A phenylalanine at the end of a lysine-rich helix marks this site on a C-type lectin domain-containing protein from Littorina saxatilis, setting an aromatic ring beside a strip of positive charge. The binder is a three-helix minibinder of 68 residues. All structures and binding outcomes here are computed predictions, and none comes from an assay.

Target sequence: MMQLFKSLPIAWVVLLLWFQGHSTAEAVCPEHWTTDNDSCYILMEQKKTWKKAQSTCRKFGGNLATIANPSENHVLDKLLPETEAWIGLRDHVNEGTFKWIKTSTTPLWTNWAPGEPNNARRNEYCVVIMPGGNWNDEPCSYIRKFICEKPA

Starting binder: QLDLEELSEEEFDYYEKLFDEFLEENGLQELIQEMQQTGDANELVKIIDAAFEEFVKEMRKQEEEEQQ

Structure prediction before any mutation:
């Protein structure tokens, strides 16, 4: 027999938590972050190089955003101001192969603007999402706003 | 104050790694996670960037003293 039948106080606590916290605590994102499925997203307004942007997202427990499908792309497009933002895709070794920073994998779904990526083999290239949802590759040294993603 | 934009990419990587270790070892990473729950991450970034600038300044000062 467990001593949990001293559970009169515990039962009251459980009931109070149930009444006060009956709201499902599922997928809770911090204030100012946008929830979508099991992820939280935020537009970061300070412009940074891609690497500094990724480092910033890491400090909040996330990465630059990964976009796996059109629905997710639409969510991120709605976060954009009238300007583009970094996402978590780059050609790190300048081999013409873009990989997501979060998973180190090549995208299965893409939304490149027509004629993109137009690559410059001389530089490491990183990816922005543009207003309207299309993607473009740009030198990683450019300073841009950026979108962070973290698990809910 | 040292402007973060003045750091070369190699310098940034070096000090960023040290700064991340500093944050973790001193429980400051946990504080950042707590502050973002009700704070504005866009305002917190400014605080973190200023702290990083001071961190780099102190690290450079120590490195200079070690060479004397």
């Amino acid at each position: 027999m467990m001593q949990l039948f001293k559970s009169l106080p515990i039962a009251w606590v459980v009931l109070l938590l149930w009444f006060q916290g009956h709201s499902t605590a599922e997928a809770v994102c911090p204030e100012h972050w946008t929830t979508d499925n099991d992820s939280c997203y935020i537009l970061m307004e300070q412009k940074k190089t891609w690497k500094k942007a990724q480092s910033t997202c890491r400090k909040f427990g996330g990465n630059l955003a990964t976009i796996a499908n059109p629905s997710e792309n639409h969510v991120l497009d709605k976060l954009l101001p009238e300007t583009e933002a970094w996402i978590g895709l780059r050609d790190h070794v300048n081999e013409g192969t873009f990989k997501w920073i979060k998973t180190s994998t090549t995208p299965l779904w893409t939304n490149w603007a027509p004629g993109e990526p137009n690559n410059a083999r001389r530089n490491e290239y990183c990816v922005v999402i543009m207003p309207g949802g299309n993607w473009n590759d740009e030198p990683c040294s450019y300073i841009r706003k950026f979108i962070c993603e973290k698990p809910a | 104050q040292l402007d973060l934009e003045e750091l070369s990419e190699e310098e940034f990587d070096y000090y960023e790694k040290l700064f991340d270790e500093f944050l973790e070892e001193n429980g400051l990473q946990e504080l950042i996670q707590e502050m973002q729950q009700t704070g504005d991450a866009n305002e917190l970034v400014k605080i973190i960037d200023a702290a990083f600038e001071e961190f780099v300044k102190e690290m450079r000062k120590q490195e200079e003293e070690e060479q004397q």

That phenylalanine, the target's F60, is surrounded by side chains from binder helices 2 and 3, while helix 1 presents acidic residues to the target's K51 and K59. Each mutant is made from and compared with the template, the best binder so far, which at first is the starting design.

## Mutant 1: L4M/D49E

In the model, L4M/D49E leaves the binder about as sticky toward the target as before. Binder E49 keeps the salt bridge to target K48 and adds a hydrogen bond to target Q46, while position 4 loses its backbone hydrogen bond to target K52. Gain and loss may cancel, and the template stays.

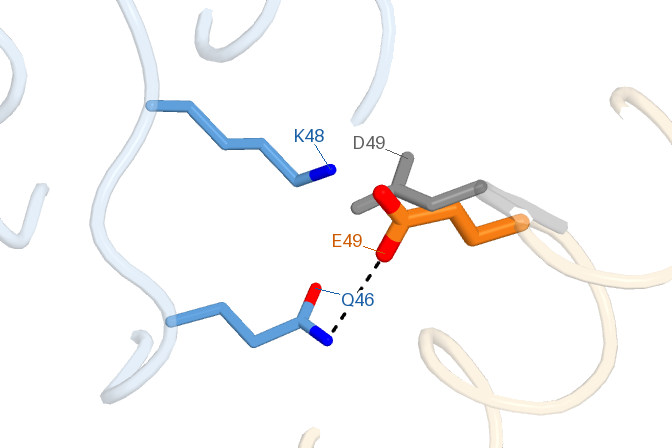
D49E near target Q46 and K48, with the old side chain gray, the new one orange and target residues blue. Throughout, dashed lines are the polar contacts of just the one model drawn; the text follows the consensus of the predictions, so the two can differ.

## Mutant 2: Q36E/D49V

Q36E/D49V is predicted to be highly detrimental to binding. Binder E36 forms a salt bridge with target K150 and a hydrogen bond to target W33, but gives up glutamine's bond to the F60 backbone, for which a carboxylate has no donor. Valine at 49 cannot pair with target K48. Either loss could be responsible.

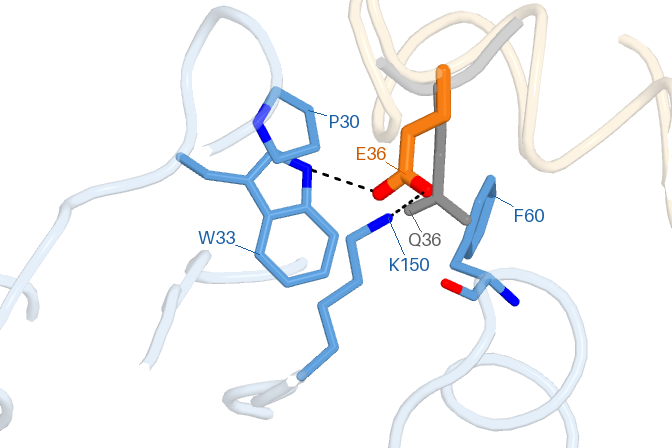
Q36E among target P30, W33, F60 and K150, with the old binder laid onto the new pose.

## Mutant 3: L23Y/K46R

With L23Y/K46R, predicted affinity worsens. Binder L23 lies against target K59, whereas tyrosine hydrogen-bonds to that lysine's backbone, perhaps a poor exchange for nonpolar contact. Binder position 46 only grazes target Q46 with either side chain.

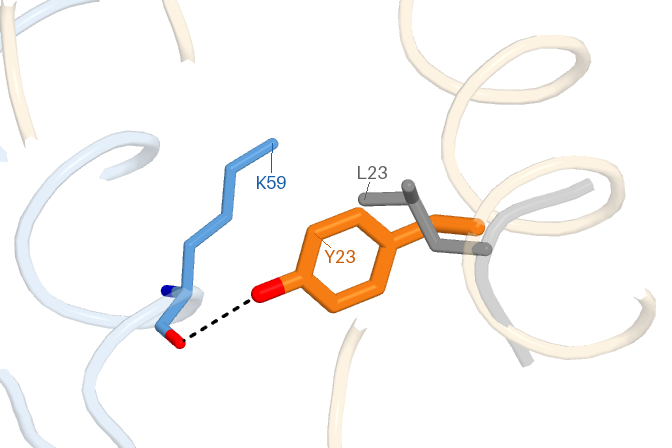
L23Y beside target K59.

## Mutant 4: L23V/Q37H

Swapping in L23V/Q37H is expected to give a weaker binder. The shorter valine loses steady contact with target K59, and binder H37 rests on target P30 in place of a backbone-to-backbone hydrogen bond with target E31. The pose also shifts, making the cost hard to assign.

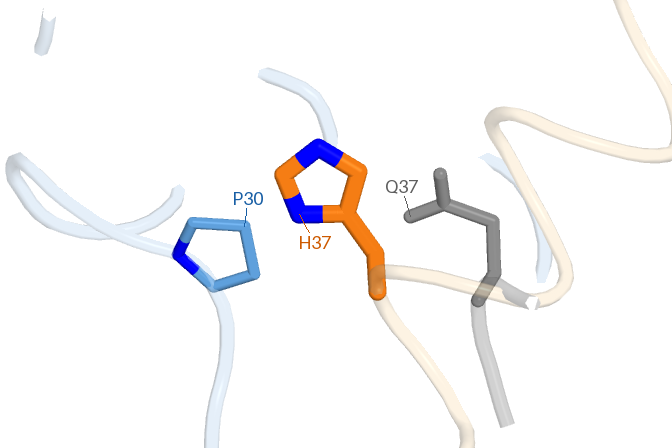
Q37H beside target P30.

## Mutant 5: E16R/Q33K

The computed affinity of E16R/Q33K comes out far behind the template's. Binder E16 hydrogen-bonds to target S55 and pairs with K59; arginine does neither and is probably repelled by this basic helix. Binder K33 loses glutamine's bond to the K59 backbone. The pose shifts, and helix 1 sheds packing against target K51 and K59.

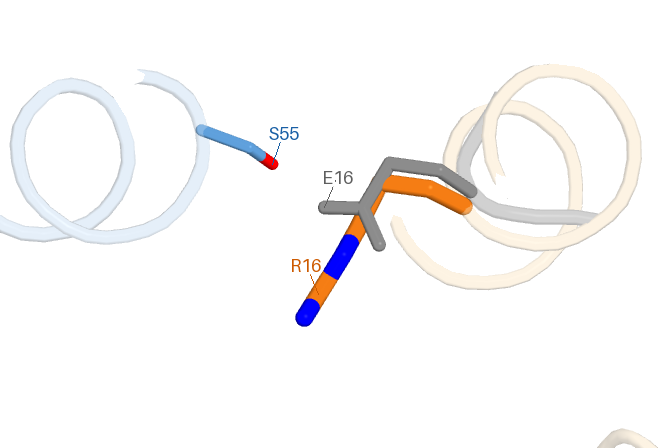
E16R near target S55, with the old binder laid onto the new pose.

## Mutant 6: Q36W/G39H

The predicted effect of Q36W/G39H is to weaken binding. Tryptophan spreads over the target's P30, W33, F60 and K150, but the pose moves and binder I32 leaves F60, suggesting that the ring is too bulky. Binder position 39 only skims the target before and after.

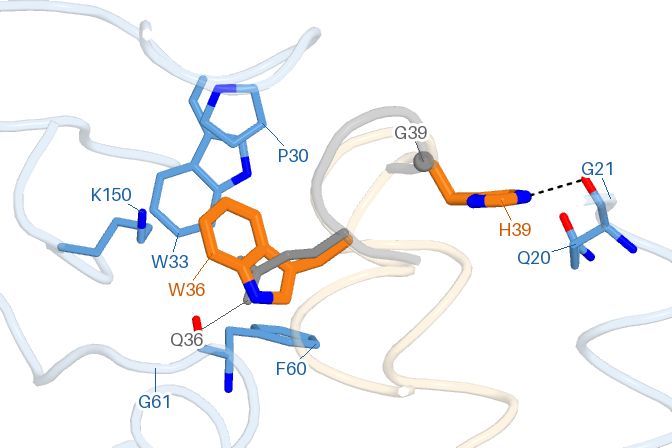
Q36W/G39H near target Q20, P30, W33, F60 and K150, with the old binder laid onto the new pose.

## Mutant 7: D20T/N42E

D20T/N42E renders the modelled binder far less sticky. No reliable pose emerges, so only the old contacts offer clues. Threonine removes the charge with which binder D20 pairs with target K59. Glutamate lacks the amide donor of binder N42, which hydrogen-bonds to the target backbone at L43 and E45.

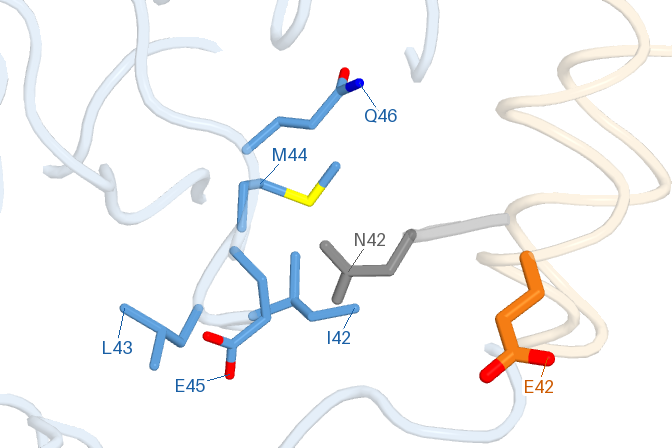
N42E near target L43, M44 and E45, with the mutant laid onto the template's pose.

## Mutant 8: E9Y/Q29N

E9Y/Q29N is predicted to be roughly neutral for binding. Binder Y9 still leans on target K51 and loses the salt bridge, perhaps offset by relief from the like charge of target E124. The shorter N29 drops the binder's hydrogen bond from that position to the target's K59 backbone. The starting design remains the template.

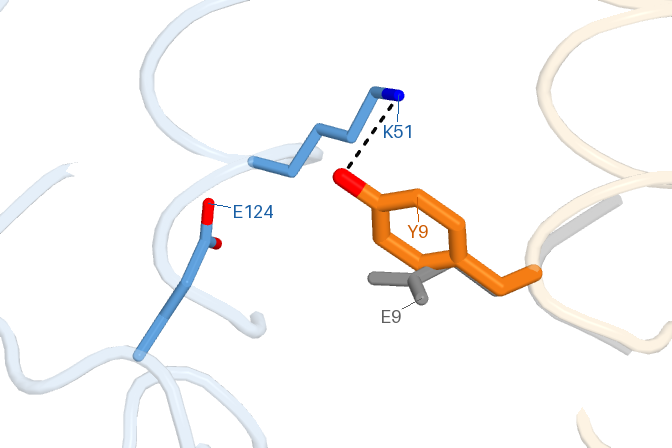
E9Y near target K51 and E124, with the old binder laid onto the new pose.

## Mutant 9: Q36L/E66Q

With Q36L/E66Q, predicted affinity improves. Binder L36 gives up glutamine's hydrogen bonds and nestles among the target's P30, W33, F60 and K150, although binder I32 and I48 lose touch with F60. Those rings and the lysine's hydrocarbon stem plausibly suit a compact nonpolar group. Position 66 has no steady contact either way, making leucine the likelier, though unproven, cause. This mutant becomes the template.

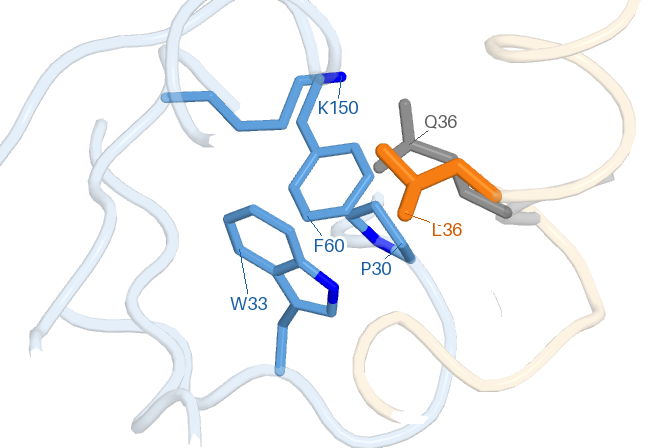
Q36L among target P30, W33, F60 and K150.

## Mutant 10: L23A/Q33M

Introducing L23A/Q33M is expected to leave an about equally good binder. Both positions lose their contacts with target K59, but methionine settles against target F60 and G61, which may compensate. Neither replacement is kept.

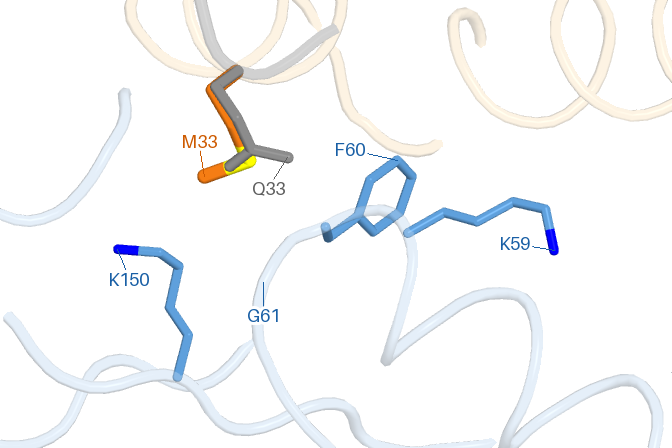
Q33M near target K59, F60, G61 and K150.

## Mutant 11: E16D/N42Q

The computed affinity of E16D/N42Q comes out ahead of the template's. Binder D16 keeps its bonds to target S55 and K59 and adds a salt bridge to target R58. Binder Q42 preserves the amide's hydrogen bonds to the target backbone at L43 and E45. The pose shifts, bringing binder E54 against target P9. Fuller charge pairing may explain the gain, and both replacements pass into the new template.

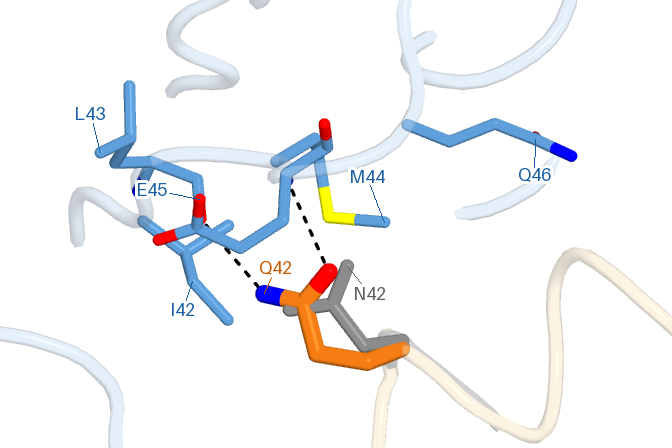
N42Q near target L43, M44 and E45, with the old binder laid onto the new pose.

## Mutant 12: A50D/E54A

A50D/E54A leaves predicted binding much as it is. Binder position 50 has no steady partner before or after, and alanine at 54 loses the contact with target P9, which therefore seems to contribute little. The template is unchanged.

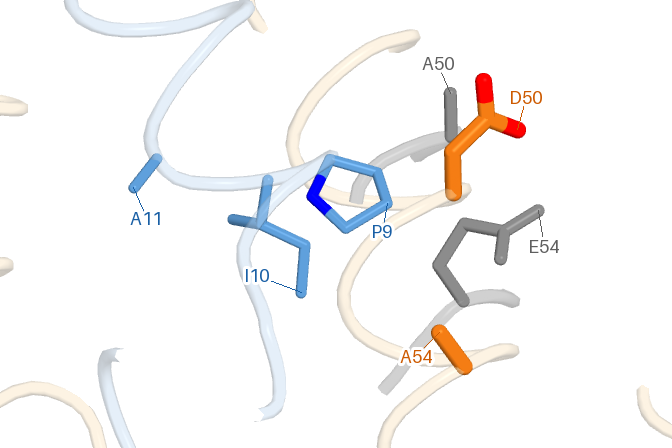
A50D/E54A near target P9, I10 and A11.

## Mutant 13: F12R/V45K

In the model, F12R/V45K makes the binder far less sticky, and it cannot be placed with confidence. In the template, binder F12 lies across target K51, K52 and S55, and binder V45 against target M44 and T56. Both replacements probably spoil nonpolar packing while bringing positive charge to an already basic surface.

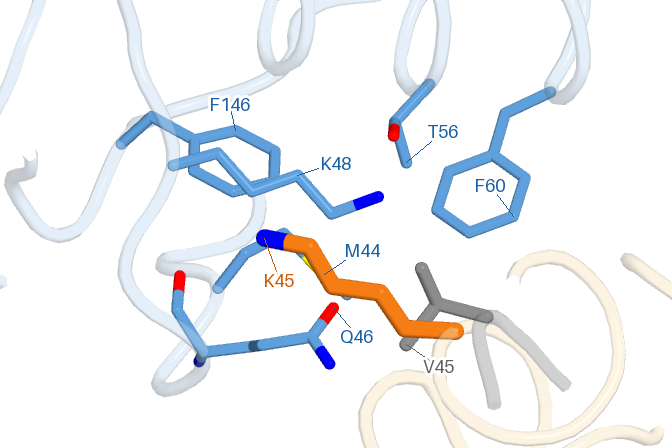
V45K near target M44, K48, T56 and F60, with the mutant laid onto the template's pose.

## Mutant 14: L23A/Q42Y

L23A/Q42Y is predicted to be detrimental to binding. Tyrosine gains packing against the target's H32 and I42 but loses the hydrogen bond to its E45 backbone, and alanine again lets go of target K59. Since L23A is tolerated alongside Q33M, suspicion falls on the tyrosine, although methionine may mask a cost in that earlier pair.

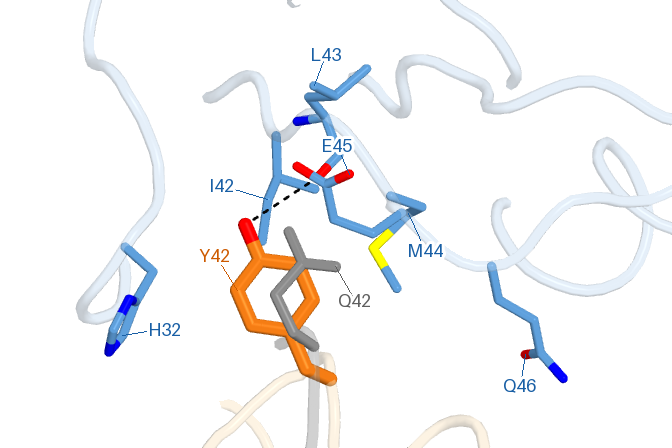
Q42Y near target H32, I42, L43, M44 and E45.

## Mutant 15: F12D/L36M

With F12D/L36M, modelled affinity falls. Binder D12 forms a salt bridge with target K52 but no longer covers target K51 and S55. Methionine at 36 meets the same partners as leucine, so the missing aromatic ring is the more evident explanation.

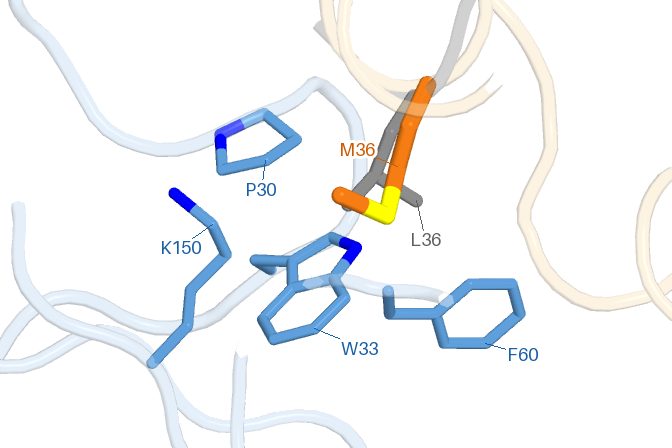
L36M among target P30, W33, F60 and K150.

## Mutant 16: Q37H/Q42N

Swapping in Q37H/Q42N is expected to give a binder of much the same strength, and the template stays. Histidine, like the template's glutamine, rests on target P30, and asparagine keeps the backbone bonds to target L43 and E45. Either amide appears to serve at 42, which hints that E16D matters more in the E16D/N42Q pair.

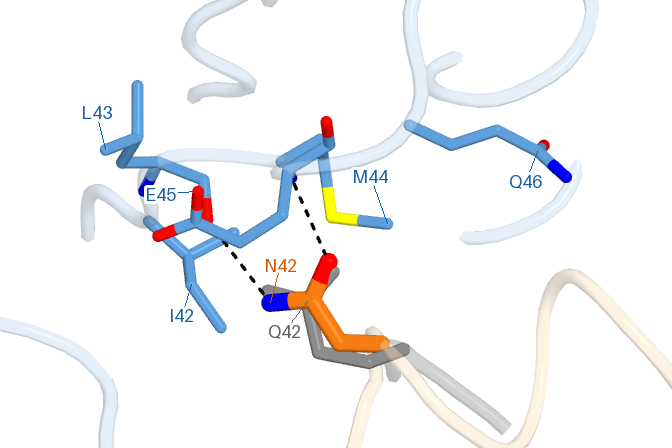
Q42N near target L43, M44 and E45.

## Mutant 17: D20P/E34D

The predicted affinity of D20P/E34D trails the template's. Proline removes the salt bridges from binder D20 to target R58 and K59. It may also distort helix 1, since binder D16 parts from R58 and binder L23 from K59. Position 34 holds no steady contact with either acid.

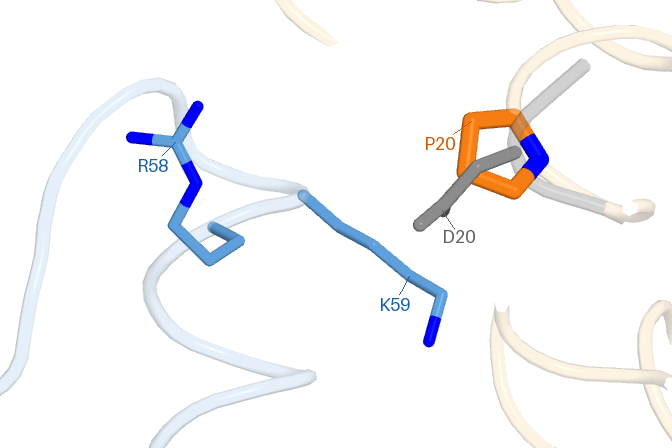
D20P beside target R58 and K59.

## Mutant 18: E34A/A51R

The computed effect of E34A/A51R is to weaken binding greatly. Binder A51 only brushes target W12, and neither new side chain finds a steady partner, yet the binder adopts a different pose. The contacts do not explain this result.

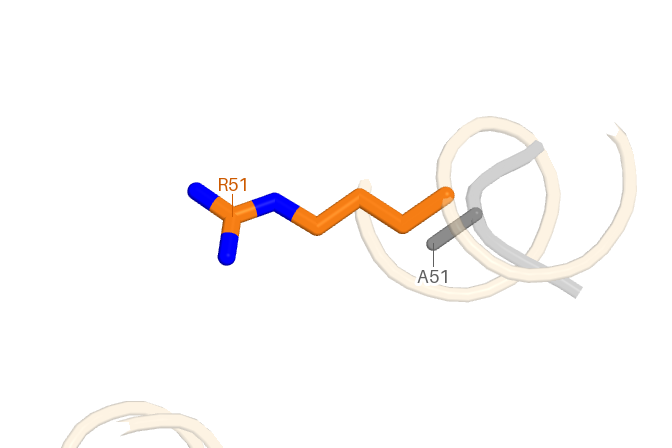
A51R, with the old binder laid onto the new pose and no target residue close enough to draw.

## What the target asks of a binder

The best design is mutant 11, which carries E16D/Q36L/N42Q/E66Q relative to the start. It is predicted to bind far better than the starting design, through a confidently modelled interface.

Final binder: QLDLEELSEEEFDYYDKLFDEFLEENGLQELIQEMLQTGDAQELVKIIDAAFEEFVKEMRKQEEEQQQ

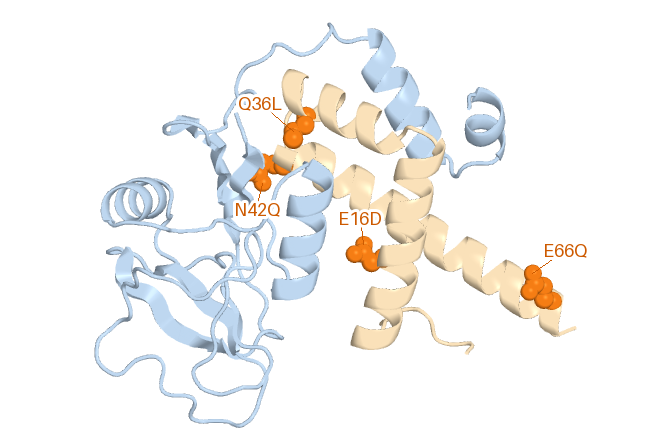
The final complex, with the target pale blue, the binder pale orange and the side chains of E16D/Q36L/N42Q/E66Q as orange spheres.

The predictions favor an acidic face on binder helix 1, with D13 meeting target K51, and D16 and D20 meeting target R58 and K59. Beside these charges, the binder's aromatic F12 and F19 lie against the target's lysines. Near target F60, the favored side chains are modest and nonpolar: binder L36 toward the target's P30 and W33, and binder A41, L44 and V45 over its M44, T56 and F60. Binder position 42 is best served by an amide, asparagine or glutamine, that bonds to the target backbone.

The predictions disfavor mutants with positive charge at binder position 12, 16 or 45, loss of the ring at 12 or the acid at 20, or glutamate or a large aromatic at 36 or 42. Positions 4, 9, 29, 50 and 54 appear more forgiving. Because the replacements all come in pairs, each of these preferences remains an inference.